# Shaping a minibinder against a YwqJ-related putative deaminase

The target was a YwqJ-related putative deaminase from Pectobacteriaceae: MHNPSSWVDPFGLAGCSKELAQRKAQELRDSVTSNTQRSKLPRATSAVVDKATGKVYYGFSGRPLPNSIHPHLAERMPSPSLERWPVQNCAEFKGVNQALLDGSRLENLEVHTVKTISGDAFPMCSNCQTTIFGTIVTSG

The starting design was an 86-residue minibinder: MEIRKSDYLYAFLEFENGKVKSVEFEDDETDEKIEFDVNDVPIKLEEKGDKYILTVDGKSYELDKEDFSEHGNYLYSDILVELKEI

Predicted starting complex, target first:
């Protein structure tokens, strides 16, 4: 936070400020880059925080794909996929799916995804824009 | 057309009738994409053990099969791949 007198823009700060999900995604990213060959790193690393429970869920892009998909995601998944990969490939999807299967509500989920190698914020792909709609995405 | 100097790219291969039709590389650092199409240059994908041998316009590259997954008529890299010219 850089300006206390700007409370007229608190949601802008929430959209631009660092969040717990961002911190957890960076922590996981730092861990995996330290412990994994560069040529074996996933494209994306995601953290999902349930703001109601404080629980954190993680996802990496790629395999393995989830065995079970929560009905709320299943009904929203584009068919066919809007990308050259299946919807379930996305790091965000995996983290949100785990949270929902554990009883979370979509509106309580804060999601942050980074490019695993650089740590830069990684915007949602086309599939996730509809599939996880209703979550709070802080990575774009 | 120049492939970026990054050693690590995402690779996407499109197939038509069981044959490679195009290959696209996406640079992880810049998000730049470069695509080759069989109508423009010769492209061939061969399998050799646990490797793919990708030939684009006369240059051959070795890729690990374990880095790729299938979706529809695409073969895409799940992770960053290193282009290892052979």
């Amino acid at each position: 936070m850089h300006n206390p007198s700007s409370w007229v823009d608190p949601f802008g700060l929430a959209g631009c400020s660092k969040e717990l999900a961002q911190r957890k995604a960076q922590e996981l990213r730092d861990s995996v880059t330290s412990n994994t060959q560069r040529s074996k790193l996933p494209r994306a690393t995601s953290a999902v925080v349930d703001k109601a429970t404080g629980k954190v869920y993680y996802g990496f892009s790629g395999r393995p794909l989830p065995n079970s998909i929560h009905p709320h995601l299943a009904e929203r998944m584009p068919s066919p996929s809007l990308e050259r990969w299946p919807v379930q490939n996305c790091a965000e999807f995996k983290g949100v799916n785990q949270a929902l299967l554990d009883g979370s509500r979509l509106e309580n989920l804060e999601v942050h995804t980074v490019k695993t190698i650089s740590g830069d914020a990684f915007p949602m792909c086309s599939n996730c824009q509809t599939t996880i709609f209703g979550t709070i995405v802080t990575s774009g | 057309m120049e492939i970026r100097k990054s050693d690590y790219l995402y690779a996407f291969l499109e197939f038509e009738n069981g044959k490679v039709k195009s290959v696209e590389f996406e640079d992880d650092e810049t998000d730049e994409k470069i695509e080759f199409d069989v109508n423009d240059v010769p492209i061939k994908l061969e399998e050799k053990g646990d490797k793919y041998i990708l030939t684009v316009d006369g240059k051959s590259y070795e890729l690990d099969k374990e880095d790729f997954s299938e979706h529809g008529n695409y073969l895409y890299s799940d992770i960053l791949v290193e282009l290892k010219e052979i």

The site on the target consisted mostly of loops and was rich in positive charge, supplied by K40, R43, R63, R84 and K115. Among these lay the nonpolar target residues L41, P42, W85, P86 and I117, and the polar N89 in a helix. The binder faced this surface with strands and loops bearing mainly acidic, aromatic and aliphatic side chains.

All structures and effects on binding described here were computed, not measured. Each candidate was made from the best design so far and compared with it, and its substitutions were carried forward only if it ranked higher.

## The contacts with target K40, R84 and W85

Candidate 1 carried F12->V/I79->M, a pair predicted to benefit binding. On the binder's first strand, F12 had rested against target R84 and W85, whereas the smaller valine reached only R84. In a binder loop, I79 had touched target K40 and L41, and methionine kept only K40. These reduced contacts did not explain the gain, and neither substitution could be credited alone. Both were carried forward.

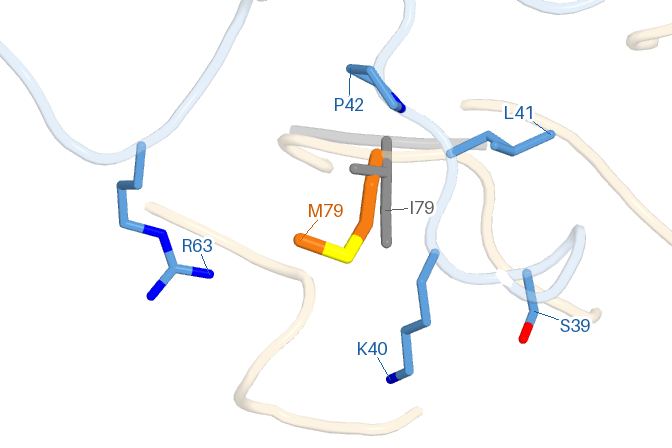
The I79->M substitution near target K40, L41 and P42, with the old side chain in gray, the new one in orange and target residues in blue. Only one of the repeated predictions is pictured each time, with dashes for its possible hydrogen bonds; only those that persist from model to model count as bonds in the text.

Candidate 2, D67->E/E82->K, likely left complex formation unaffected in the model and was not kept. Binder loop residue D67 had lain against target K40 and formed a salt bridge with it. The longer glutamate only grazed that lysine, and the bridge from binder D64 to it also disappeared. Binder position 82 hardly reached target S39 with either charge, which may explain why a reversal there was tolerated.

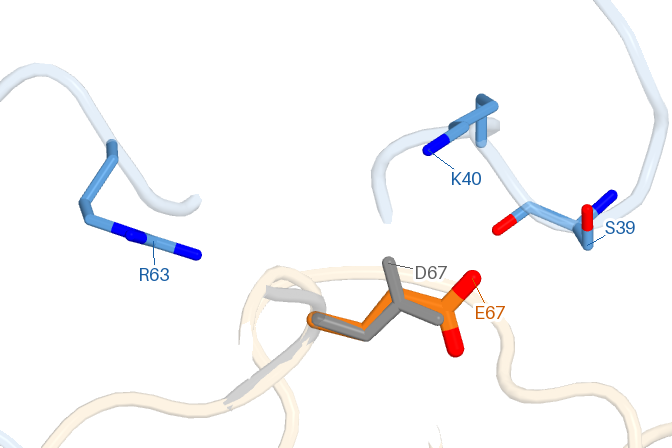
The D67->E substitution beside target S39, K40 and R63.

When Y76->S/E82->D was introduced in candidate 3, the prediction was much looser binding, and the pair was discarded. From the binder's eighth strand, Y76 had packed against target W85, P86 and N89 and hydrogen-bonded to N89. Serine was too short to maintain these contacts, and binder S69 also lost its hydrogen bond to target R63, although D82 settled against target S39. Removal of the ring was the more plausible cause, but this pair did not isolate it.

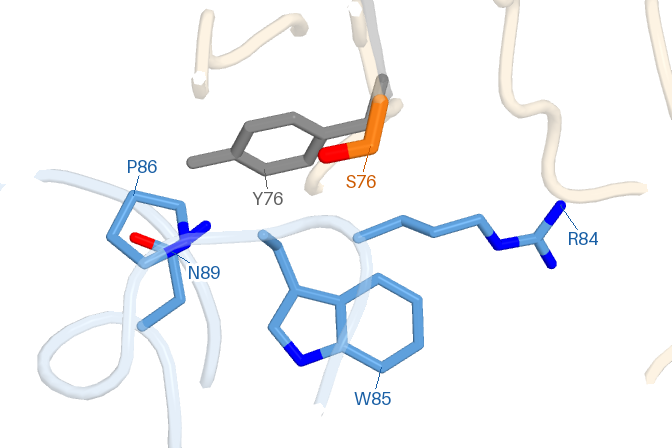
The Y76->S substitution facing target R84, W85, P86 and N89.

## Around the target arginines and K115

In silico, Y10->I in candidate 4 was expected to raise affinity for the target. Both side chains at this first-strand position lay against target R43, so the differences appeared around them. Binder Y8 exchanged target R38 and S39 for I117, while binder L80 lost contact with R38. Binder D28 gained a backbone hydrogen bond to target K115, and binder D31 a salt bridge to R43. The compact isoleucine may have allowed its neighbors to fit more closely. It joined V12 and M79 in the best design so far.

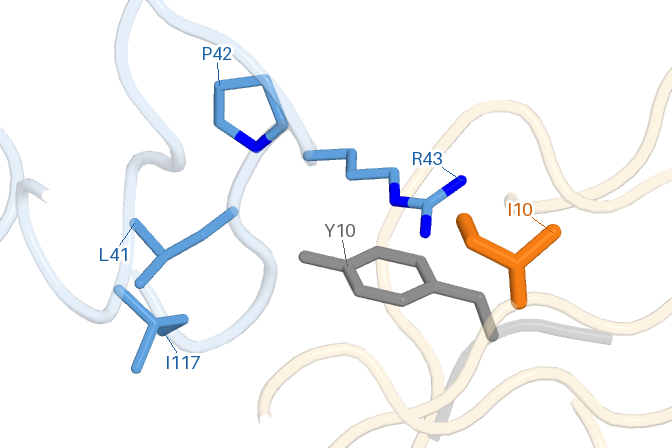
The Y10->I substitution with target L41, P42, R43 and I117.

For binding to the target, D28->E/D78->K in candidate 5 was predicted to be harmful. Both positions lay in binder loops. E28 preserved the salt bridge to target R43 and the backbone hydrogen bond to K115, while adding packing against both and a bridge to K115. At binder position 78, however, a salt bridge with target R63 gave way to two positive charges side by side. That repulsion probably outweighed any gain, and neither substitution was retained.

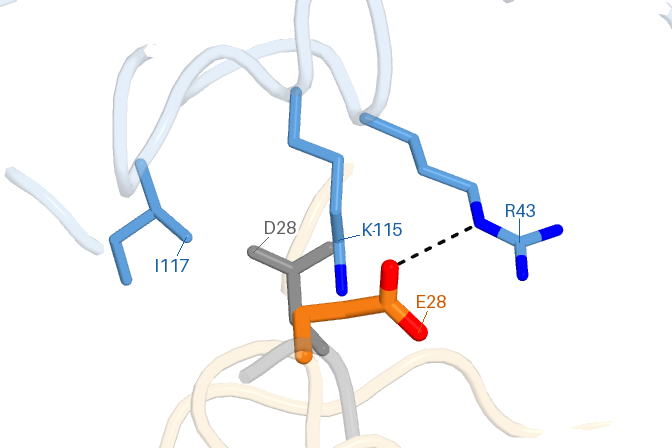
The D28->E substitution next to target R43, K115 and I117.

Candidate 6, V12->A/E66->D, likely made little difference to modelled complex formation and was set aside. A12 still touched target R84 and added a backbone hydrogen bond to it. Around the same arginine, binder S22 gained a hydrogen bond as binder E24 lost its salt bridge. In a binder loop, D66 kept a backbone hydrogen bond to target R63 but lacked the bridge that E66 had made to target K40. Gains and losses may have balanced.

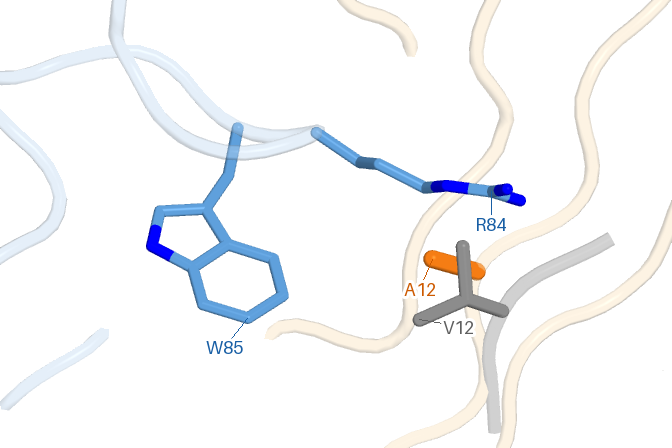
The V12->A substitution beside target R84 and W85.

Introducing D28->H in candidate 7 gave looser predicted binding, so aspartate stayed. Histidine lay against target R43, K115 and F122 and hydrogen-bonded to the R43 backbone. Yet the salt bridges to R43 from binder positions 28 and 31 were both gone, and binder M79 drew away from target L41 and P42. Extra packing apparently could not replace a negative charge in this basic patch.

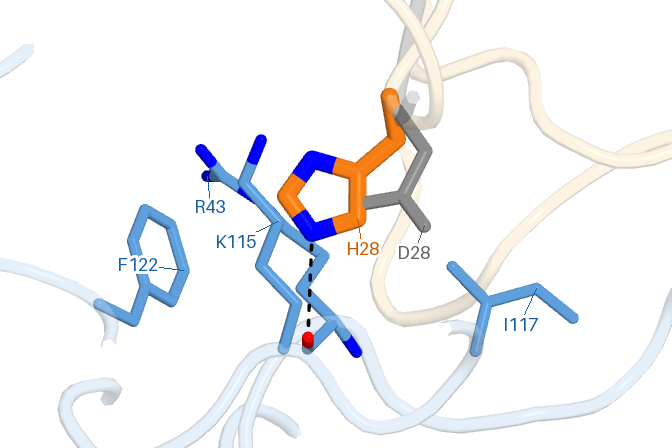
The D28->H substitution among target R43, K115, I117 and F122.

## The target W85 and P86 surface and its neighbors

In candidate 8, Y76->F was not expected to alter affinity, and it was not adopted. Phenylalanine preserved the packing against target W85 and P86 and also touched N89. In the best design so far, Y76 no longer showed its initial hydrogen bond to N89, so removing the hydroxyl presumably cost little. The bridge from binder D31 to target R43 vanished here too, suggesting that this contact was dispensable.

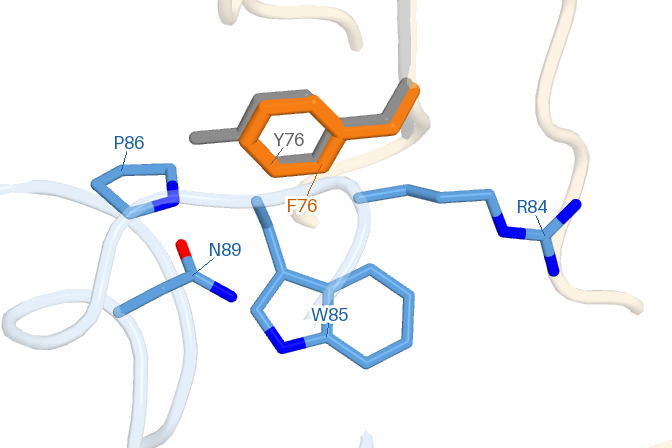
The Y76->F substitution at target W85, P86 and N89.

Candidate 9 combined E29->G/Y76->M and was predicted to be very harmful to binding. Binder loop residue E29 had only brushed target K115, and glycine made no lasting contact. M76 still reached target W85 but lost P86. A flexible chain probably covered this surface less well than a flat ring, although glycine could also have loosened its own loop. The pair was rejected.

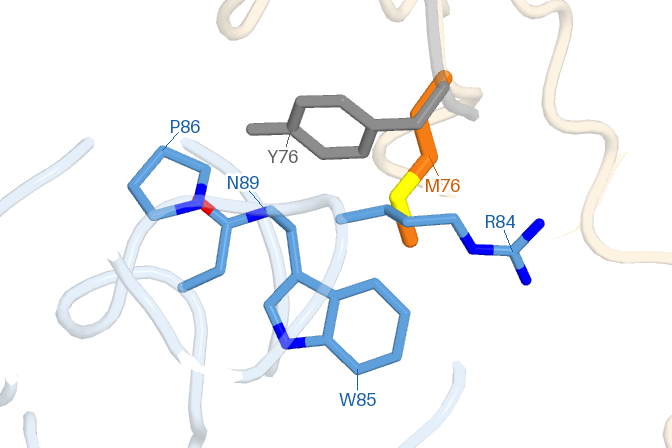
The Y76->M substitution near target R84, W85, P86 and N89.

E24->D, in candidate 10, likely left complex formation as it was, according to the prediction. On the binder's second strand, either acid formed a salt bridge with target R84, whose long, flexible side chain could presumably accommodate a shorter partner. Binder D31 again lost its bridge to target R43 without evident cost. With no improvement, E24 remained.

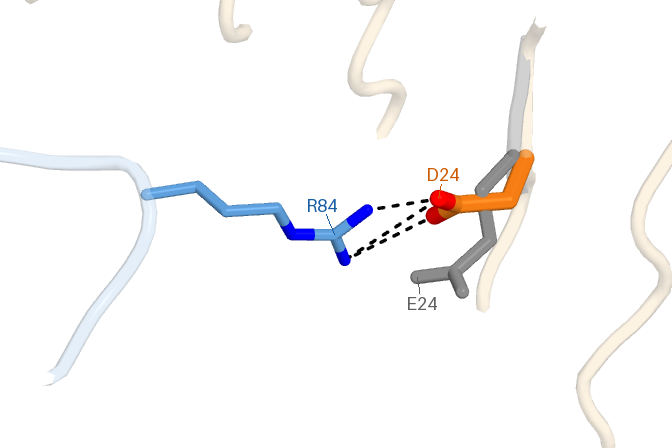
The E24->D substitution opposite target R84.

With Y76->L alone, candidate 11 showed much looser computed binding and was dropped. Like methionine, leucine touched target W85 but not P86, and binder M79 also lost target L41 and P42. This single substitution showed that hydrophobic character was not enough. Serine, methionine and leucine all lost P86 in candidates that fared far worse, whereas phenylalanine kept it and was tolerated. The simplest inference was that position 76 needed an aromatic ring to span W85 and P86.

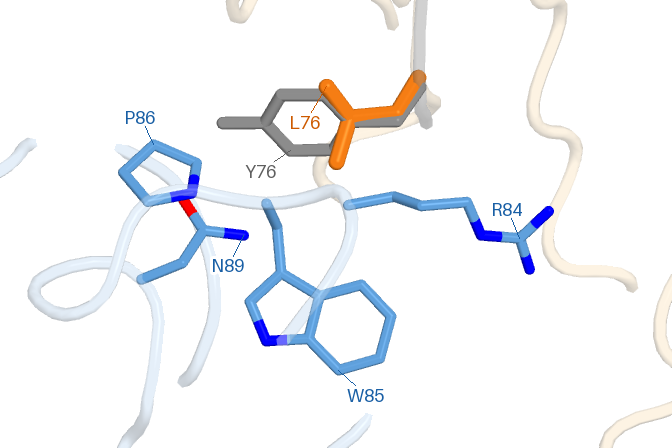
The Y76->L substitution with target R84, W85, P86 and N89.

In silico, F68->L/D78->E in candidate 12 was expected to lower affinity sharply, and it was not carried forward. On the binder's seventh strand, position 68 scarcely met target R63 before or after. E78 kept its charge and its contact with target G62, but lost both packing and the salt bridge with R63. It instead touched target N89 and made a main-chain hydrogen bond with R43. The length of the acid may therefore have mattered, though an effect of L68 on the binder's fold could not be excluded.

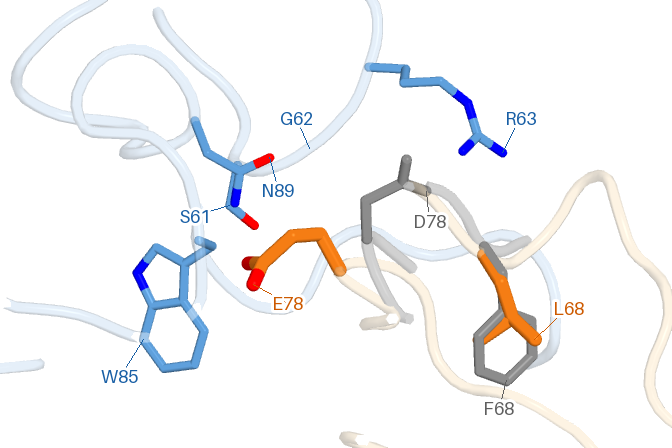
The F68->L/D78->E substitutions with target S61, G62, R63, W85 and N89.

For predicted binding, D37->E/H71->N in candidate 13 was inconsequential, and neither substitution was kept. Position 37, on the binder's third strand, had no persistent contact with the target in either form. On the seventh strand, H71 had rested against target R84, W85 and P86. Asparagine retained the last two contacts and hydrogen-bonded to the R84 backbone, perhaps compensating for the missing ring.

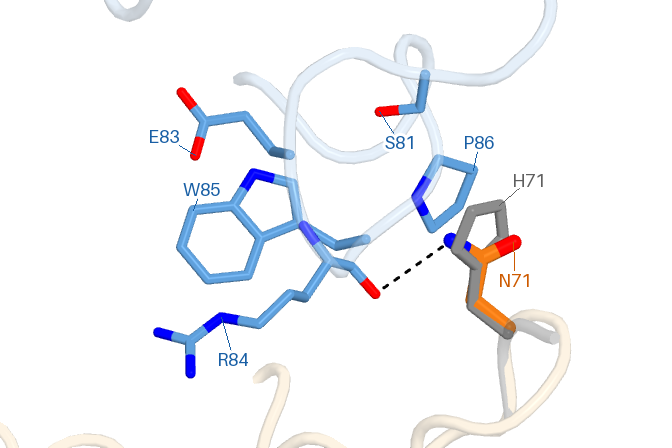
The H71->N substitution along target S81, E83, R84, W85 and P86.

## Target residues K40 to R43 and the wider site

Candidate 14, D28->W/M79->Y, likely disfavored complex formation strongly in the model and was discarded. Tryptophan behaved much as histidine had, lying against target R43, K115 and F122 with no charge to offer. This time R43 lost its salt bridges to binder E26 and D31 as well as to position 28. Y79 kept target K40 and L41 but lost P42, which methionine reached at this stage. Stripping R43 of acidic partners was a plausible cause, although either bulky substitution could have contributed.

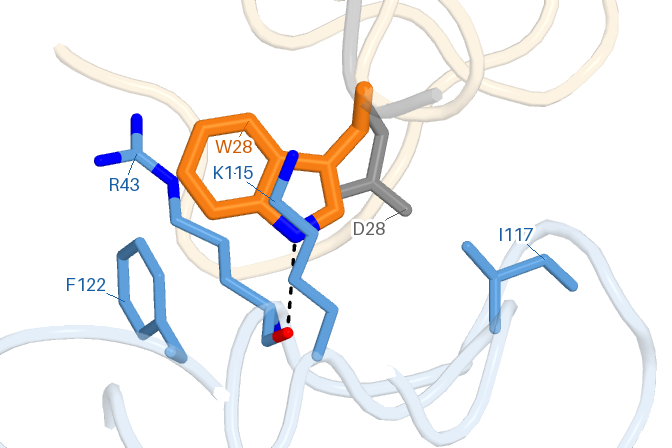
The D28->W substitution beside target R43, K115, I117 and F122.

When H71->F/L80->N was introduced in candidate 15, predicted binding became far looser, and the pair was rejected. The complex could not be modelled reliably, so only the former contacts offered clues. Binder loop residue L80 had nestled against target P42, R43 and I117 while its main chain hydrogen-bonded to that of L41. A polar asparagine might suit this largely nonpolar spot poorly. Equally, phenylalanine might not have fitted where H71 had met target R84, W85 and P86.

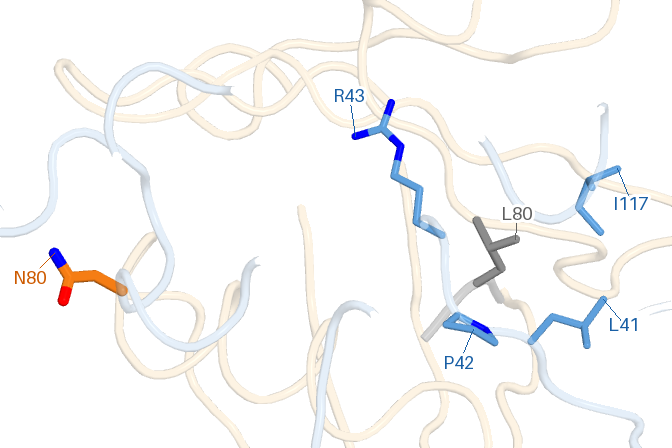
The L80->N substitution, overlaid on the earlier design's pose, with target L41, P42, R43 and I117.

In candidate 16, E66->D/Y74->W was computed to raise affinity, and both substitutions entered the best design so far. D66 again kept the backbone hydrogen bond to target R63 and gave up the bridge to K40. On the binder's eighth strand, tryptophan lay against target R84 as tyrosine had, and its larger ring may have offered the arginine a better cation–π surface. D66 had earlier appeared in a neutral pair, which hinted at W74 as the source of the gain, but neither was tested alone. The gain came despite binder M79 losing target L41 and P42, and binder D31 its bridge to R43.

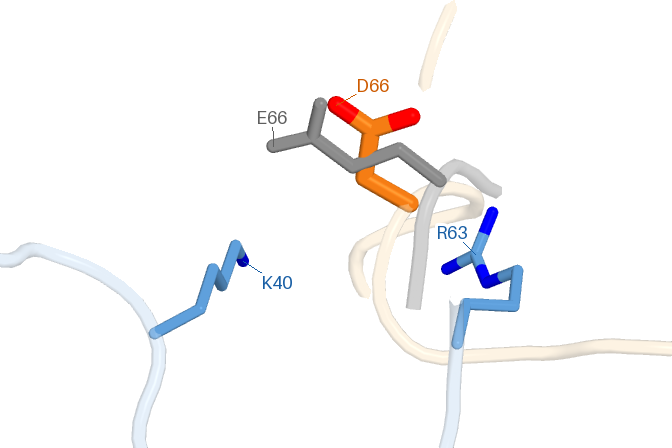
The E66->D substitution near target K40 and R63.

Candidate 17, I10->Y/D78->N, was predicted to be severely harmful to binding and was not retained. Y10 still touched target R43, but binder Y8 left target I117 and binder D28 lost its backbone hydrogen bond to K115, undoing gains seen with isoleucine. The neutral N78 could form no salt bridge with target R63 and only skimmed G62 and nearby residues. Both substitutions may have contributed, and new hydrogen bonds from binder F68 and Y76 evidently did not compensate.

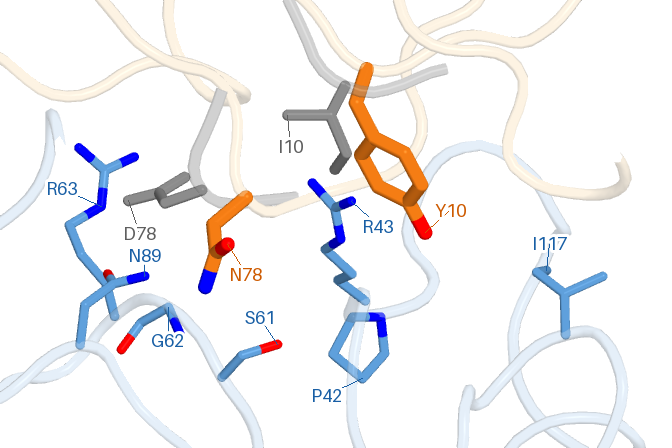
The I10->Y/D78->N substitutions with target P42, R43, G62, R63, N89 and I117.

D66->R/M79->R, in candidate 18, likely disfavored modelled complex formation, so it too was set aside. R66 kept the backbone hydrogen bond to target R63, while R79 stayed against target K40 and added a hydrogen bond to the R63 backbone. Apart from binder L80 losing its packing with target L41, the contacts showed little damage. Adding positive charge near K40 and R63 was a reasonable, though unproven, explanation.

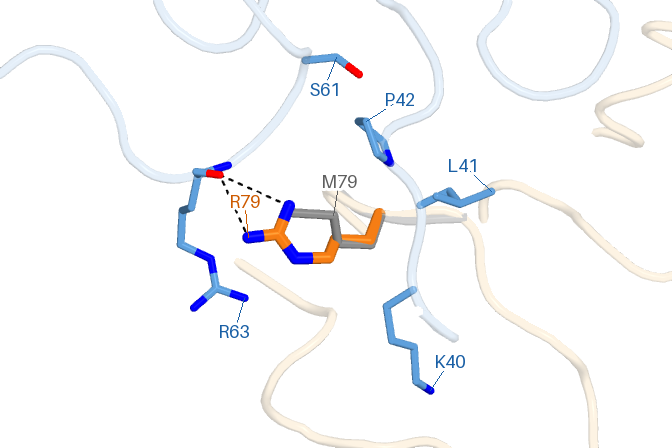
The M79->R substitution among target K40, L41, P42, S61 and R63.

## The interface as a whole

The best design overall was candidate 16, which carried Y10->I/F12->V/E66->D/Y74->W/I79->M. It was predicted to bind far better than the starting design, and its interface was modelled with confidence.

Its sequence was: MEIRKSDYLIAVLEFENGKVKSVEFEDDETDEKIEFDVNDVPIKLEEKGDKYILTVDGKSYELDKDDFSEHGNWLYSDMLVELKEI

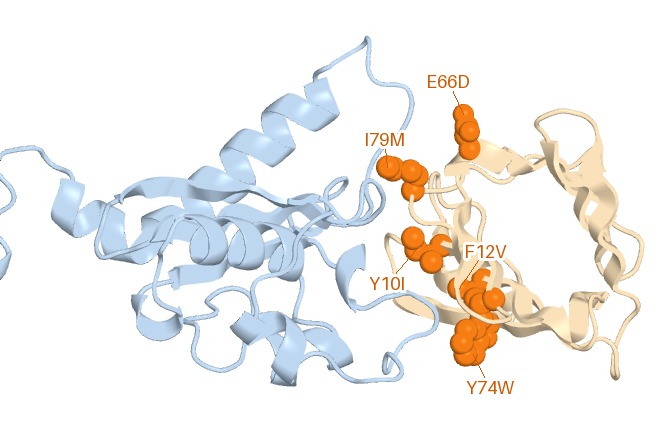
The whole final complex, with the target in pale blue, the binder in pale orange and the side chains that differ from the start as orange spheres.

The predictions favored a binder that met this basic site with well-placed acids. The clearest cases were D28, facing target R43 and K115, and D78, facing target R63, although every replacement of D78 came with a second substitution. Binder E26, D31, D64 and D67 supplied further salt bridges, and position 24 accepted either acid opposite target R84.

For packing, the predictions favored tyrosine or phenylalanine at binder position 76 across target W85 and P86, and isoleucine over tyrosine at position 10 against target R43. Paired substitutions gave less certain support for a small side chain at 12 and tryptophan at 74 beside target R84, histidine or asparagine at 71, methionine at 79, and leucine at 80 against target P42 and I117. They argued against removing the ring at 76, exchanging the acid at 28 for a bulky ring, lengthening or neutralizing D78, and placing positive charges near target K40 and R63.